User: The target is an ANTAR domain-containing protein from an unclassified Streptomyces: MQPDACEPQSAPDATEASEAQAALETEIARLRDSMGARAGIDQAVGVILTMGRMTPAEAWDVLREVSMRTDVTVRQVARQLVEYARSGELPRPVRDELERQVMRRGPDGR

The starting minibinder is: MKEIKKKAKEFIEEAEKAKKKHPHNAEDFEELKRIGEKILELAEKGGDPEVLFRLLEKIEKLYKNLINYIKKLQN

Backbone model:
């Protein structure tokens, strides 16, 4: 039994463990966000399919092109599209480019 | 704490098997495995059992969600 709580053992495991537990909480949150982003990408493709009559491959190309042309990551564009489906709001740079890309592929008579 | 260690070891093994079974998602399963390994290490080094249990529950939930997502893609 340790007679003095003020003498930490030469292995500072308790403090290091507390910091490591907090770091793990952050890592888990980041992983959850990353995995949700993948699911969000699939949902965003679905949103694009409803905006224009196109194949899933074409919808993926729309998502990729919007990302490239706006300098916004595919994950972030997808997140914005899922939010757009819920709220009706989409940042203008992404909205303008999305509209352009959809018009190129889907709306020609459908 | 002994139950936490047992569950963490089982999780680590399951995540490794899933990584091999689902190569398109290997990075996510590898990250889940690494987090499980860190939970196990902290359980051996005296981390807070209640915190470790909740962290383990969180990665188990992420694992299940990933598996369910993969199954939906196959349908």
């Amino acid at each position: 039994m340790q007679p003095d709580a003020c003498e930490p053992q030469s292995a500072p495991d308790a403090t290091e463990a507390s910091e490591a537990q907090a770091a793990l909480e952050t890592e888990i949150a980041r992983l959850r966000d990353s995995m949700g982003a993948r699911a969000g990408i699939d949902q965003a493709v679905g949103v694009i399919l409803t905006m224009g009559r196109m194949t899933p491959a074409e919808a993926w190309d729309v998502l990729r092109e919007v990302s490239m042309r706006t300098d916004v990551t595919v994950r972030q564009v997808a997140r914005q599209l899922v939010e757009y489906a819920r709220s009706g709001e989409l940042p203008r740079p992404v909205r303008d480019e999305l509209e352009r890309q959809v018009m190129r592929r889907g709306p020609d008579g459908r | 704490m002994k139950e936490i260690k047992k569950k963490a070891k089982e999780f680590i093994e399951e995540a490794e098997k899933a990584k091999k079974k689902h190569p398109h998602n290997a990075e996510d399963f590898e990250e889940l495995k690494r987090i499980g390994e860190k939970i196990l290490e902290l359980a051996e080094k005296g981390g807070d059992p209640e915190v470790l249990f909740r962290l383990l529950e969180k990665i188990e939930k992420l694992y299940k969600n990933l598996i369910n997502y993969i199954k939906k893609l196959q349908n």

Where do they meet?

Reply: Each effect here rests on a model's assessment of the interface, so structures and outcomes alike are computed, not measured. The binder's second and third helices lie along a helical stretch of the target. Binder L32, I35, L55, I59, L62 and L66 cover a nonpolar stripe formed by target L24, I28, L31 and M35. Alongside it, binder K38 and K58 form salt bridges with target E27 and E25, respectively. At one end, the backbone of binder D48 hydrogen-bonds to target Q21; at the other, binder Y69 hydrogen-bonds to target D42.

User: What does L62→F do to the binder?

Reply: Predicted affinity is far lower. Binder L62, on helix 3, rests against target L31 and R32, whereas the variant has no reliable placement. The ring may be too bulky here, so the starting sequence remains the working design.

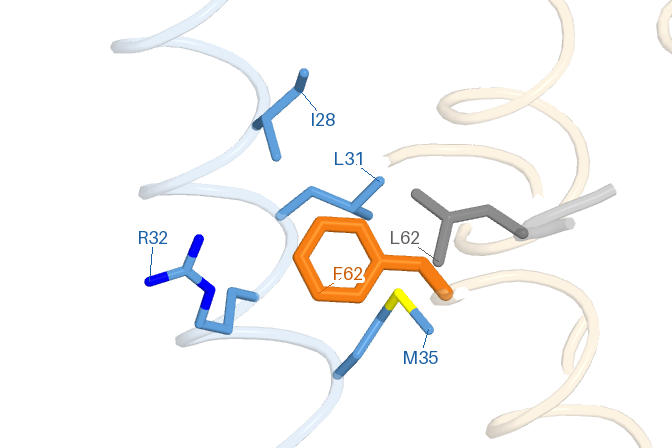
L62→F, with the old side chain gray, the new one orange, and target I28, L31, R32 and M35 blue. Here and below, any dashes link polar atoms that lie close in one sampled model; only those that persist from model to model count as bonds in the text.

User: What about K38→Y with Y69→W?

Reply: This variant is less likely to bind, by the model, and is dropped. Binder K38 normally touches target L24 and pairs with E27, while binder Y69 meets target A39 and D42. The changes remove a charge and a hydrogen-bonding hydroxyl, but the new pose is uncertain and neither can be blamed alone.

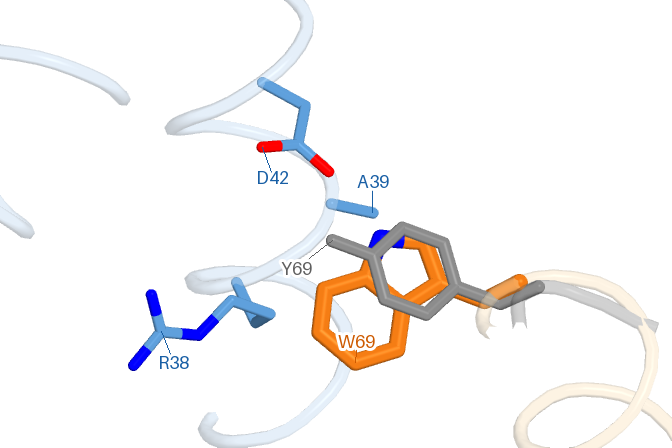
Y69→W near target R38, A39 and D42, with the variant overlaid on the earlier pose.

User: And I59→T?

Reply: Predicted affinity is about the same. On helix 3, threonine only grazes target I28, which isoleucine packs against, and binder K58 loses its packing on target E25. These losses appear tolerable, but the working design keeps I59.

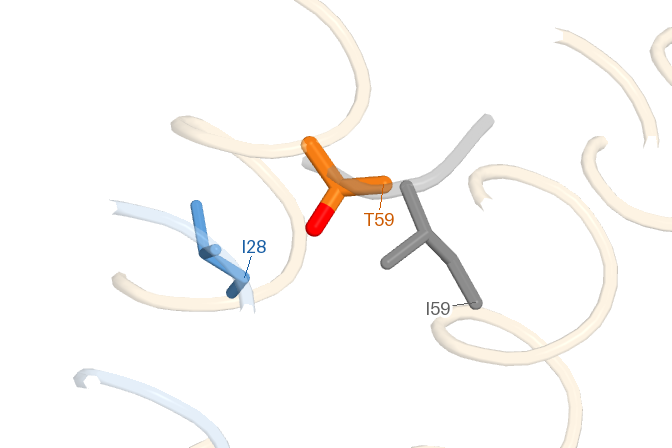
I59→T beside target I28.

User: How do K45→R and L73→V fare?

Reply: They leave predicted affinity essentially level and are not kept. Binder R45, on helix 2, reaches target P12, where lysine has no lasting contact. Neither leucine nor valine at binder position 73 steadily engages the target.

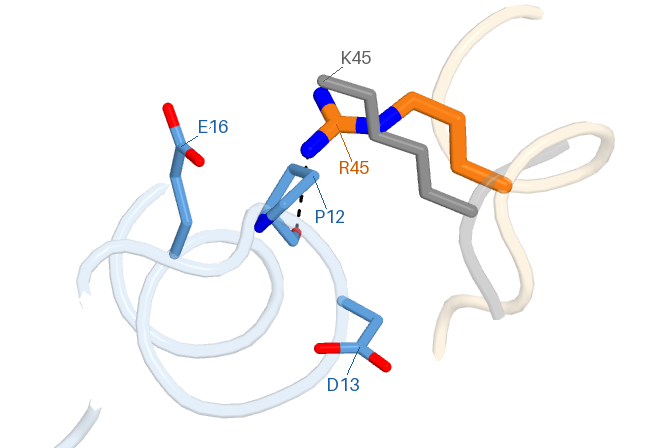
K45→R near target P12, D13 and E16.

User: What happens with K38→R?

Reply: The variant is about as likely to bind, by the model. Arginine still lies against target L24 but lacks the salt bridge to target E27, suggesting that this bridge is dispensable. Lysine stays.

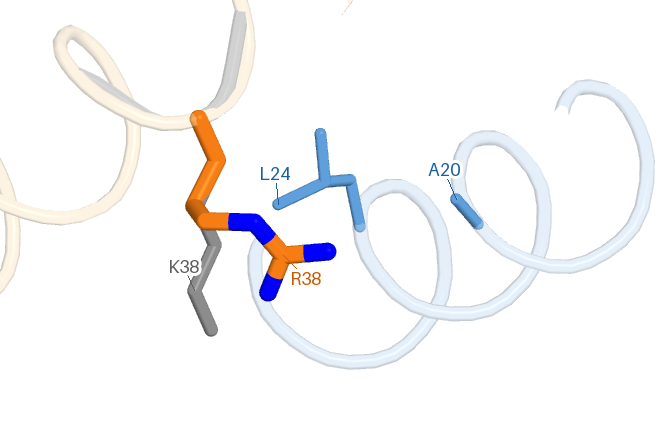
K38→R near target A20 and L24, with the old binder overlaid on the new pose.

User: And K45→F with V51→A?

Reply: Predicted affinity hardly moves, and neither change carries forward. Binder F45 gains contact with target P12, while shortening binder V51 leaves little contact with target Q21. The effects may cancel, or both may be minor.

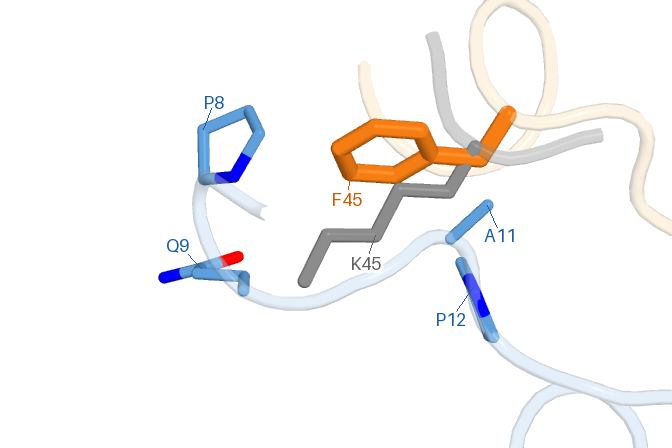
K45→F near target P8, Q9, A11 and P12.

User: What does E31→S do?

Reply: It makes no real difference to predicted affinity. Serine, on helix 2, removes a negative charge near target E27 and still touches target L31, while binder L55 loses contact with target Q21. Relieving the repulsion seems insufficient here, and the change is set aside.

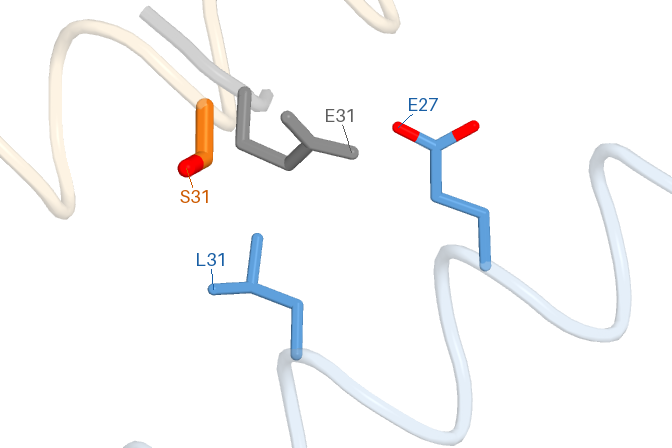
E31→S beside target E27 and L31.

User: What about H24→D with D28→F?

Reply: Predicted affinity is higher, and both enter the working design. Binder D28, on helix 2, only skims target L31 and M35, but phenylalanine spreads across target L31, S34, M35 and R38. In the loop, binder D24 brushes target R38, where histidine has no steady contact. Binder K58 loses its packing on target E25. Burying the ring plausibly explains the gain, though this pair alone cannot show that.

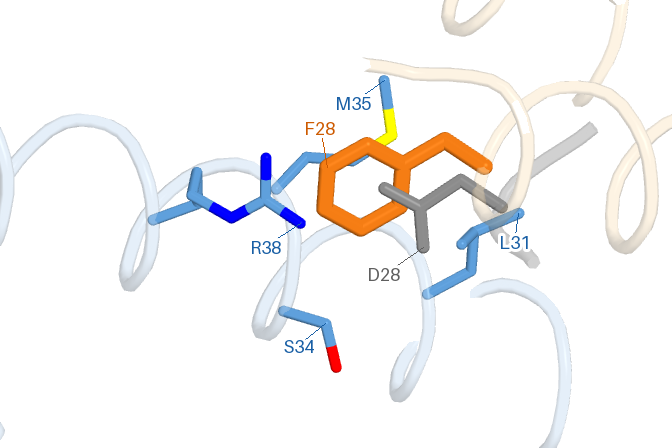
D28→F beside target L31, S34, M35 and R38.

User: And D48→N?

Reply: Predicted affinity holds steady, and D48 stays. Either residue in this binder loop hydrogen-bonds to target Q21 through its backbone, which may be why the swap matters little.

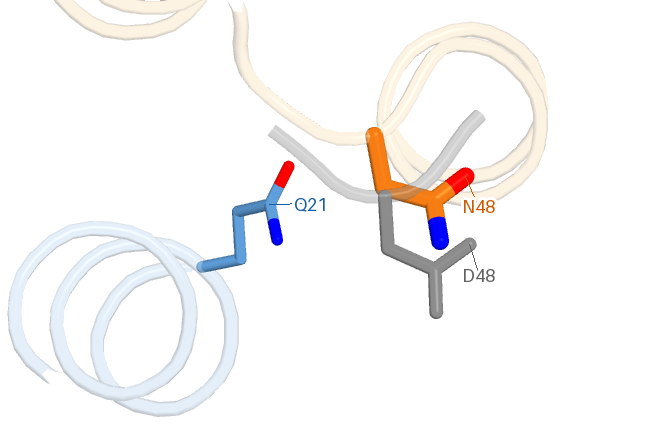
D48→N beside target Q21.

User: How does F28→D with K72→S fare?

Reply: By the model, it is less likely to bind, so the working design stands. Binder D28 touches target M35 and forms a salt bridge with target R38, but gives up the ring's broad coverage. Binder position 72 has no lasting contact either way, which suggests that the bridge cannot replace the lost packing.

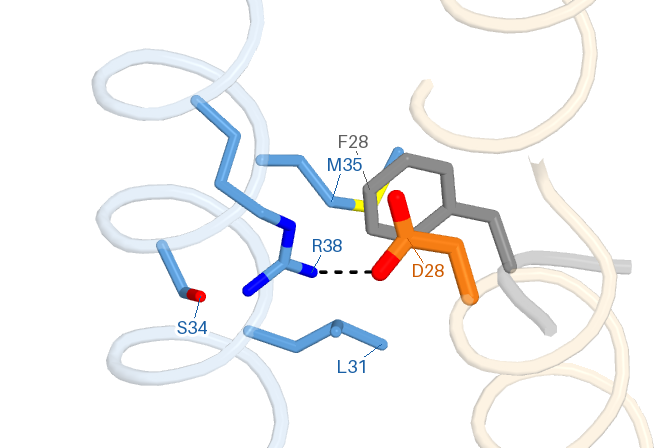
F28→D beside target L31, S34, M35 and R38.

User: What about F28→L?

Reply: Predicted affinity is lower. Leucine holds on to target M35 but not target L31, S34 or R38. This single change shows that binder F28 contributes, probably through its broad ring more than nonpolar character alone. It is retained.

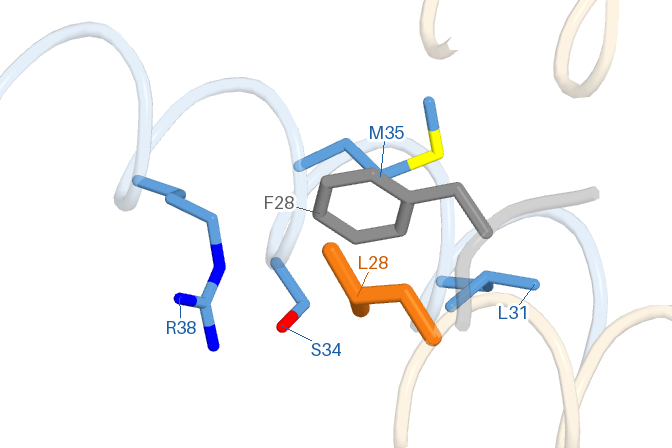
F28→L beside target L31, S34, M35 and R38.

User: And L52→F with L62→R?

Reply: This variant is far less likely to bind, by the model, and is discarded. In the working design, binder L52 touches target Q21, and binder L62 sits among target L31, R32 and M35. Arginine there could bury a charge close to another positive one, but the variant has no dependable pose, and L52→F may share the blame.

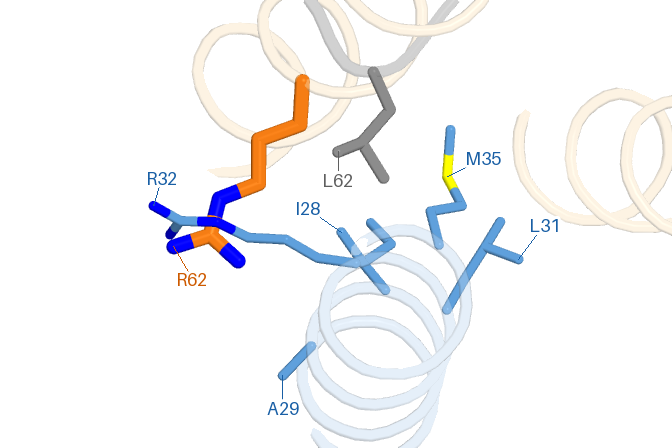
L62→R near target I28, L31, R32 and M35, with the variant overlaid on the earlier pose.

User: What do N25→F and E31→A do?

Reply: They give higher predicted affinity, and both are carried forward. In the binder loop, F25 lies against target R38, which asparagine scarcely reaches; aromatic rings suit arginine's flat, charged end. Binder A31 keeps contact with target L31 without placing a like charge near target E27. Either change could contribute.

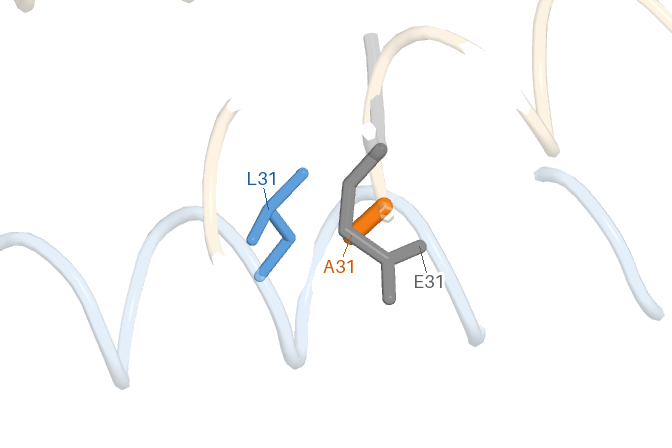
E31→A beside target L31.

User: What about F25→E with L32→I?

Reply: Predicted affinity is lower, so neither is kept. Binder E25 makes only faint contact with target R38, despite their opposite charges, and binder I32, on helix 2, largely loses leucine's contact with target L31. New contacts from binder I35 to target L24 and binder L62 to target I28 apparently fail to compensate.

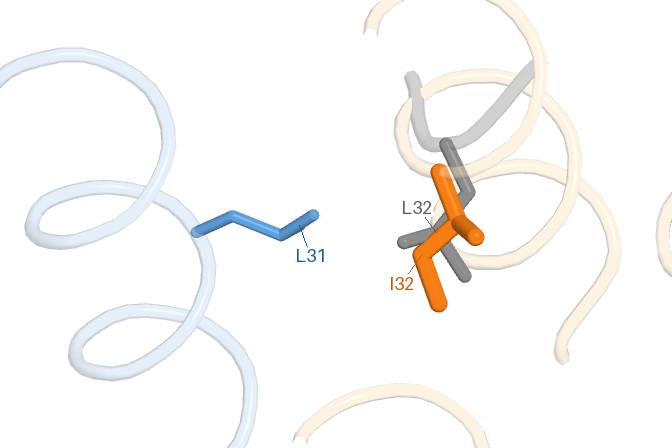
L32→I beside target L31.

User: And L52→E with L73→F?

Reply: The modelled chance of binding is much the same, and the working design is unchanged. On helix 3, binder F73 rests on target D42, which leucine only grazes. Meanwhile, target Q21 loses its contacts with binder positions 48, 52 and 55, and binder L55 also leaves target I28. Gains at one end may offset losses at the other.

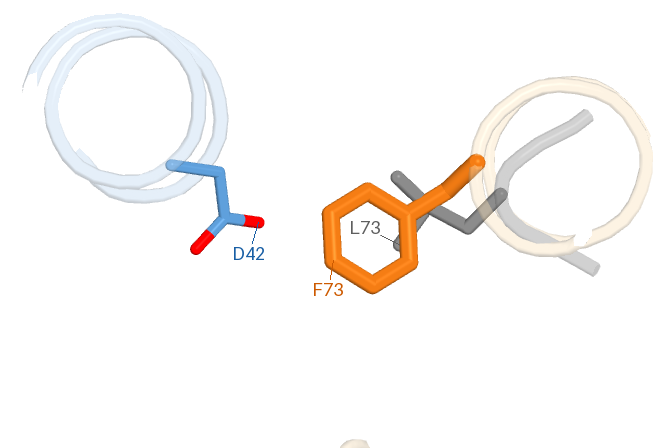
L73→F beside target D42.

User: How does F25→N with L55→M fare?

Reply: It has lower predicted affinity and is dropped. Binder N25 hardly reaches target R38, while binder M55 preserves leucine's contacts with target Q21, L24, E25 and I28. Elsewhere, binder I35 gains target L24 and binder L62 loses target L31. Both variants that remove F25 do worse, which points to the ring without isolating it.

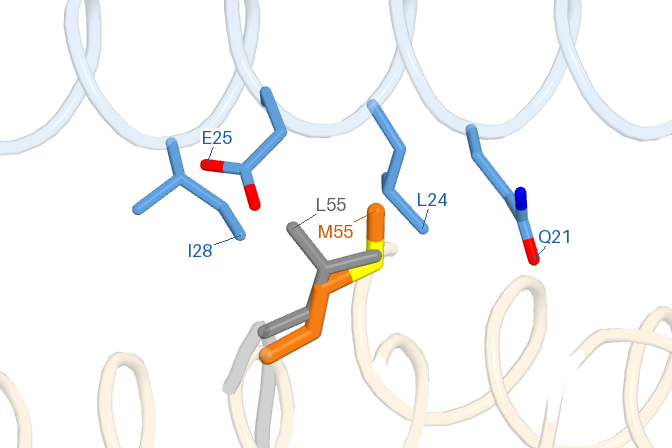
L55→M among target Q21, L24, E25 and I28.

User: What happens with L62→I?

Reply: Predicted affinity is similar, and leucine stays. Isoleucine keeps target R32 and M35 but loses L31. Binder D24 gains a salt bridge to target R38, while binder L55 loses target Q21. Taken with phenylalanine and arginine, this suggests that binder position 62 suits a medium-sized aliphatic side chain.

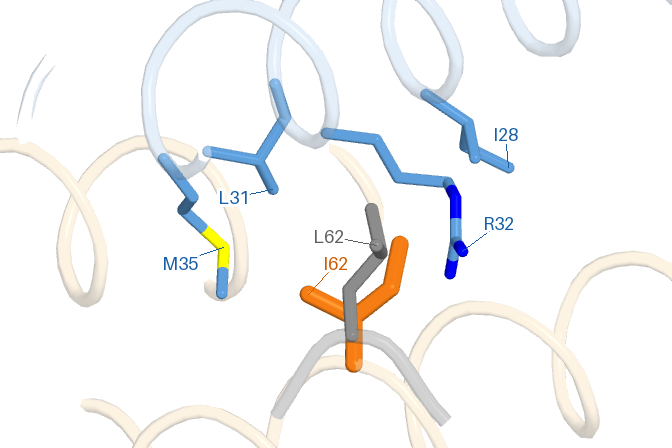
L62→I among target I28, L31, R32 and M35.

User: And L52→M with L55→I?

Reply: The variant is about equally likely to bind, by the model, and is not adopted. Binder M52 has less contact with target Q21 than leucine does, and binder I55 keeps target Q21, L24 and E25 but loses I28. This end of helix 3 seems to accept modest reshaping.

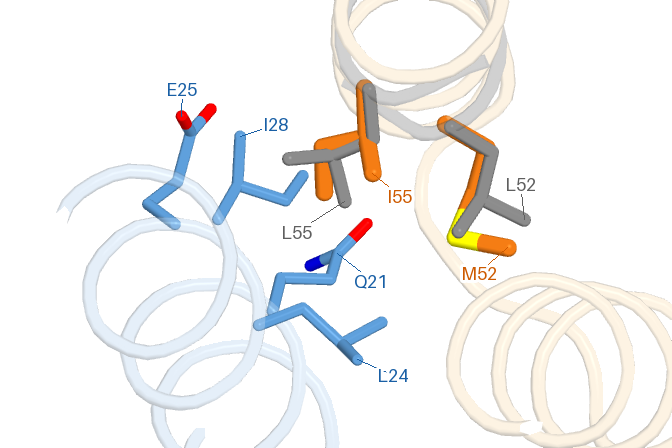
L55→I and L52→M near target Q21, L24, E25 and I28.

User: What does Y69→H do?

Reply: Predicted affinity is higher, and H69 joins the working design. Like tyrosine, histidine touches target A39 and hydrogen-bonds to target D42, but it also packs against D42, as binder L73 now does. The smaller ring may let this end of helix 3 settle closer.

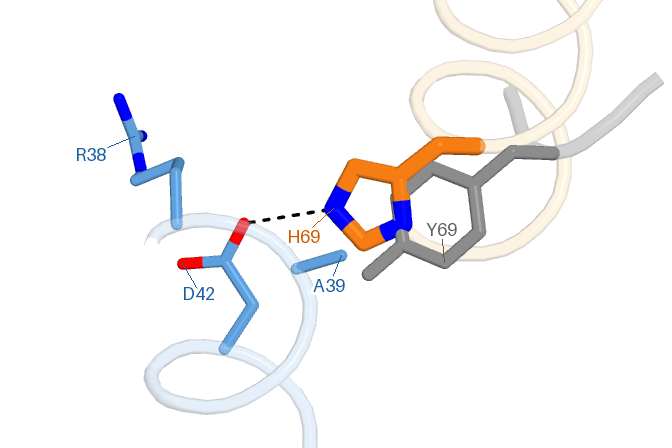
Y69→H near target R38, A39 and D42.

User: Which design is best overall?

Reply: The one carrying H24→D, N25→F, D28→F, E31→A and Y69→H has far higher predicted affinity than the start, and a confidently modelled interface. Its sequence is: MKEIKKKAKEFIEEAEKAKKKHPDFAEFFEALKRIGEKILELAEKGGDPEVLFRLLEKIEKLYKNLINHIKKLQN

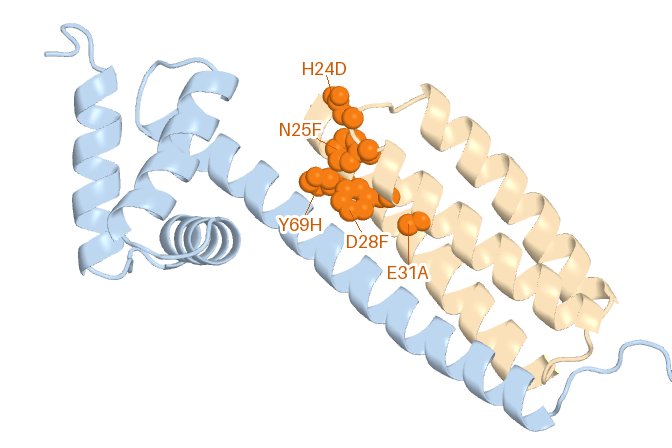
The whole final complex, with the target pale blue, the binder pale orange and side chains that differ from the start as orange spheres.

User: What does this target want from a binder?

Reply: The predictions favor nonpolar coverage of target L24, I28, L31 and M35, supplied by binder L32, I35, L55, I59, L62 and L66. Binder position 62 does best with leucine or isoleucine. They also favor phenylalanine at binder position 28, over target S34, M35 and R38, and probably another at binder position 25, against that same arginine. At binder position 69, they prefer histidine, a compact ring that hydrogen-bonds to target D42.

Binder D24 and A31 accompany gains, but their separate value is unknown. Binder K38, R54 and K58 complement target E27 and E25, although the bridge to E27 appears optional, and extra contact with target P12 brings no evident benefit.

The predictions argue against phenylalanine at binder position 62 and leucine at 28. Less certainly, because the changes come in pairs, they disfavor arginine at 62, aspartate at 28, glutamate or asparagine at 25, and tyrosine at 38 combined with tryptophan at 69.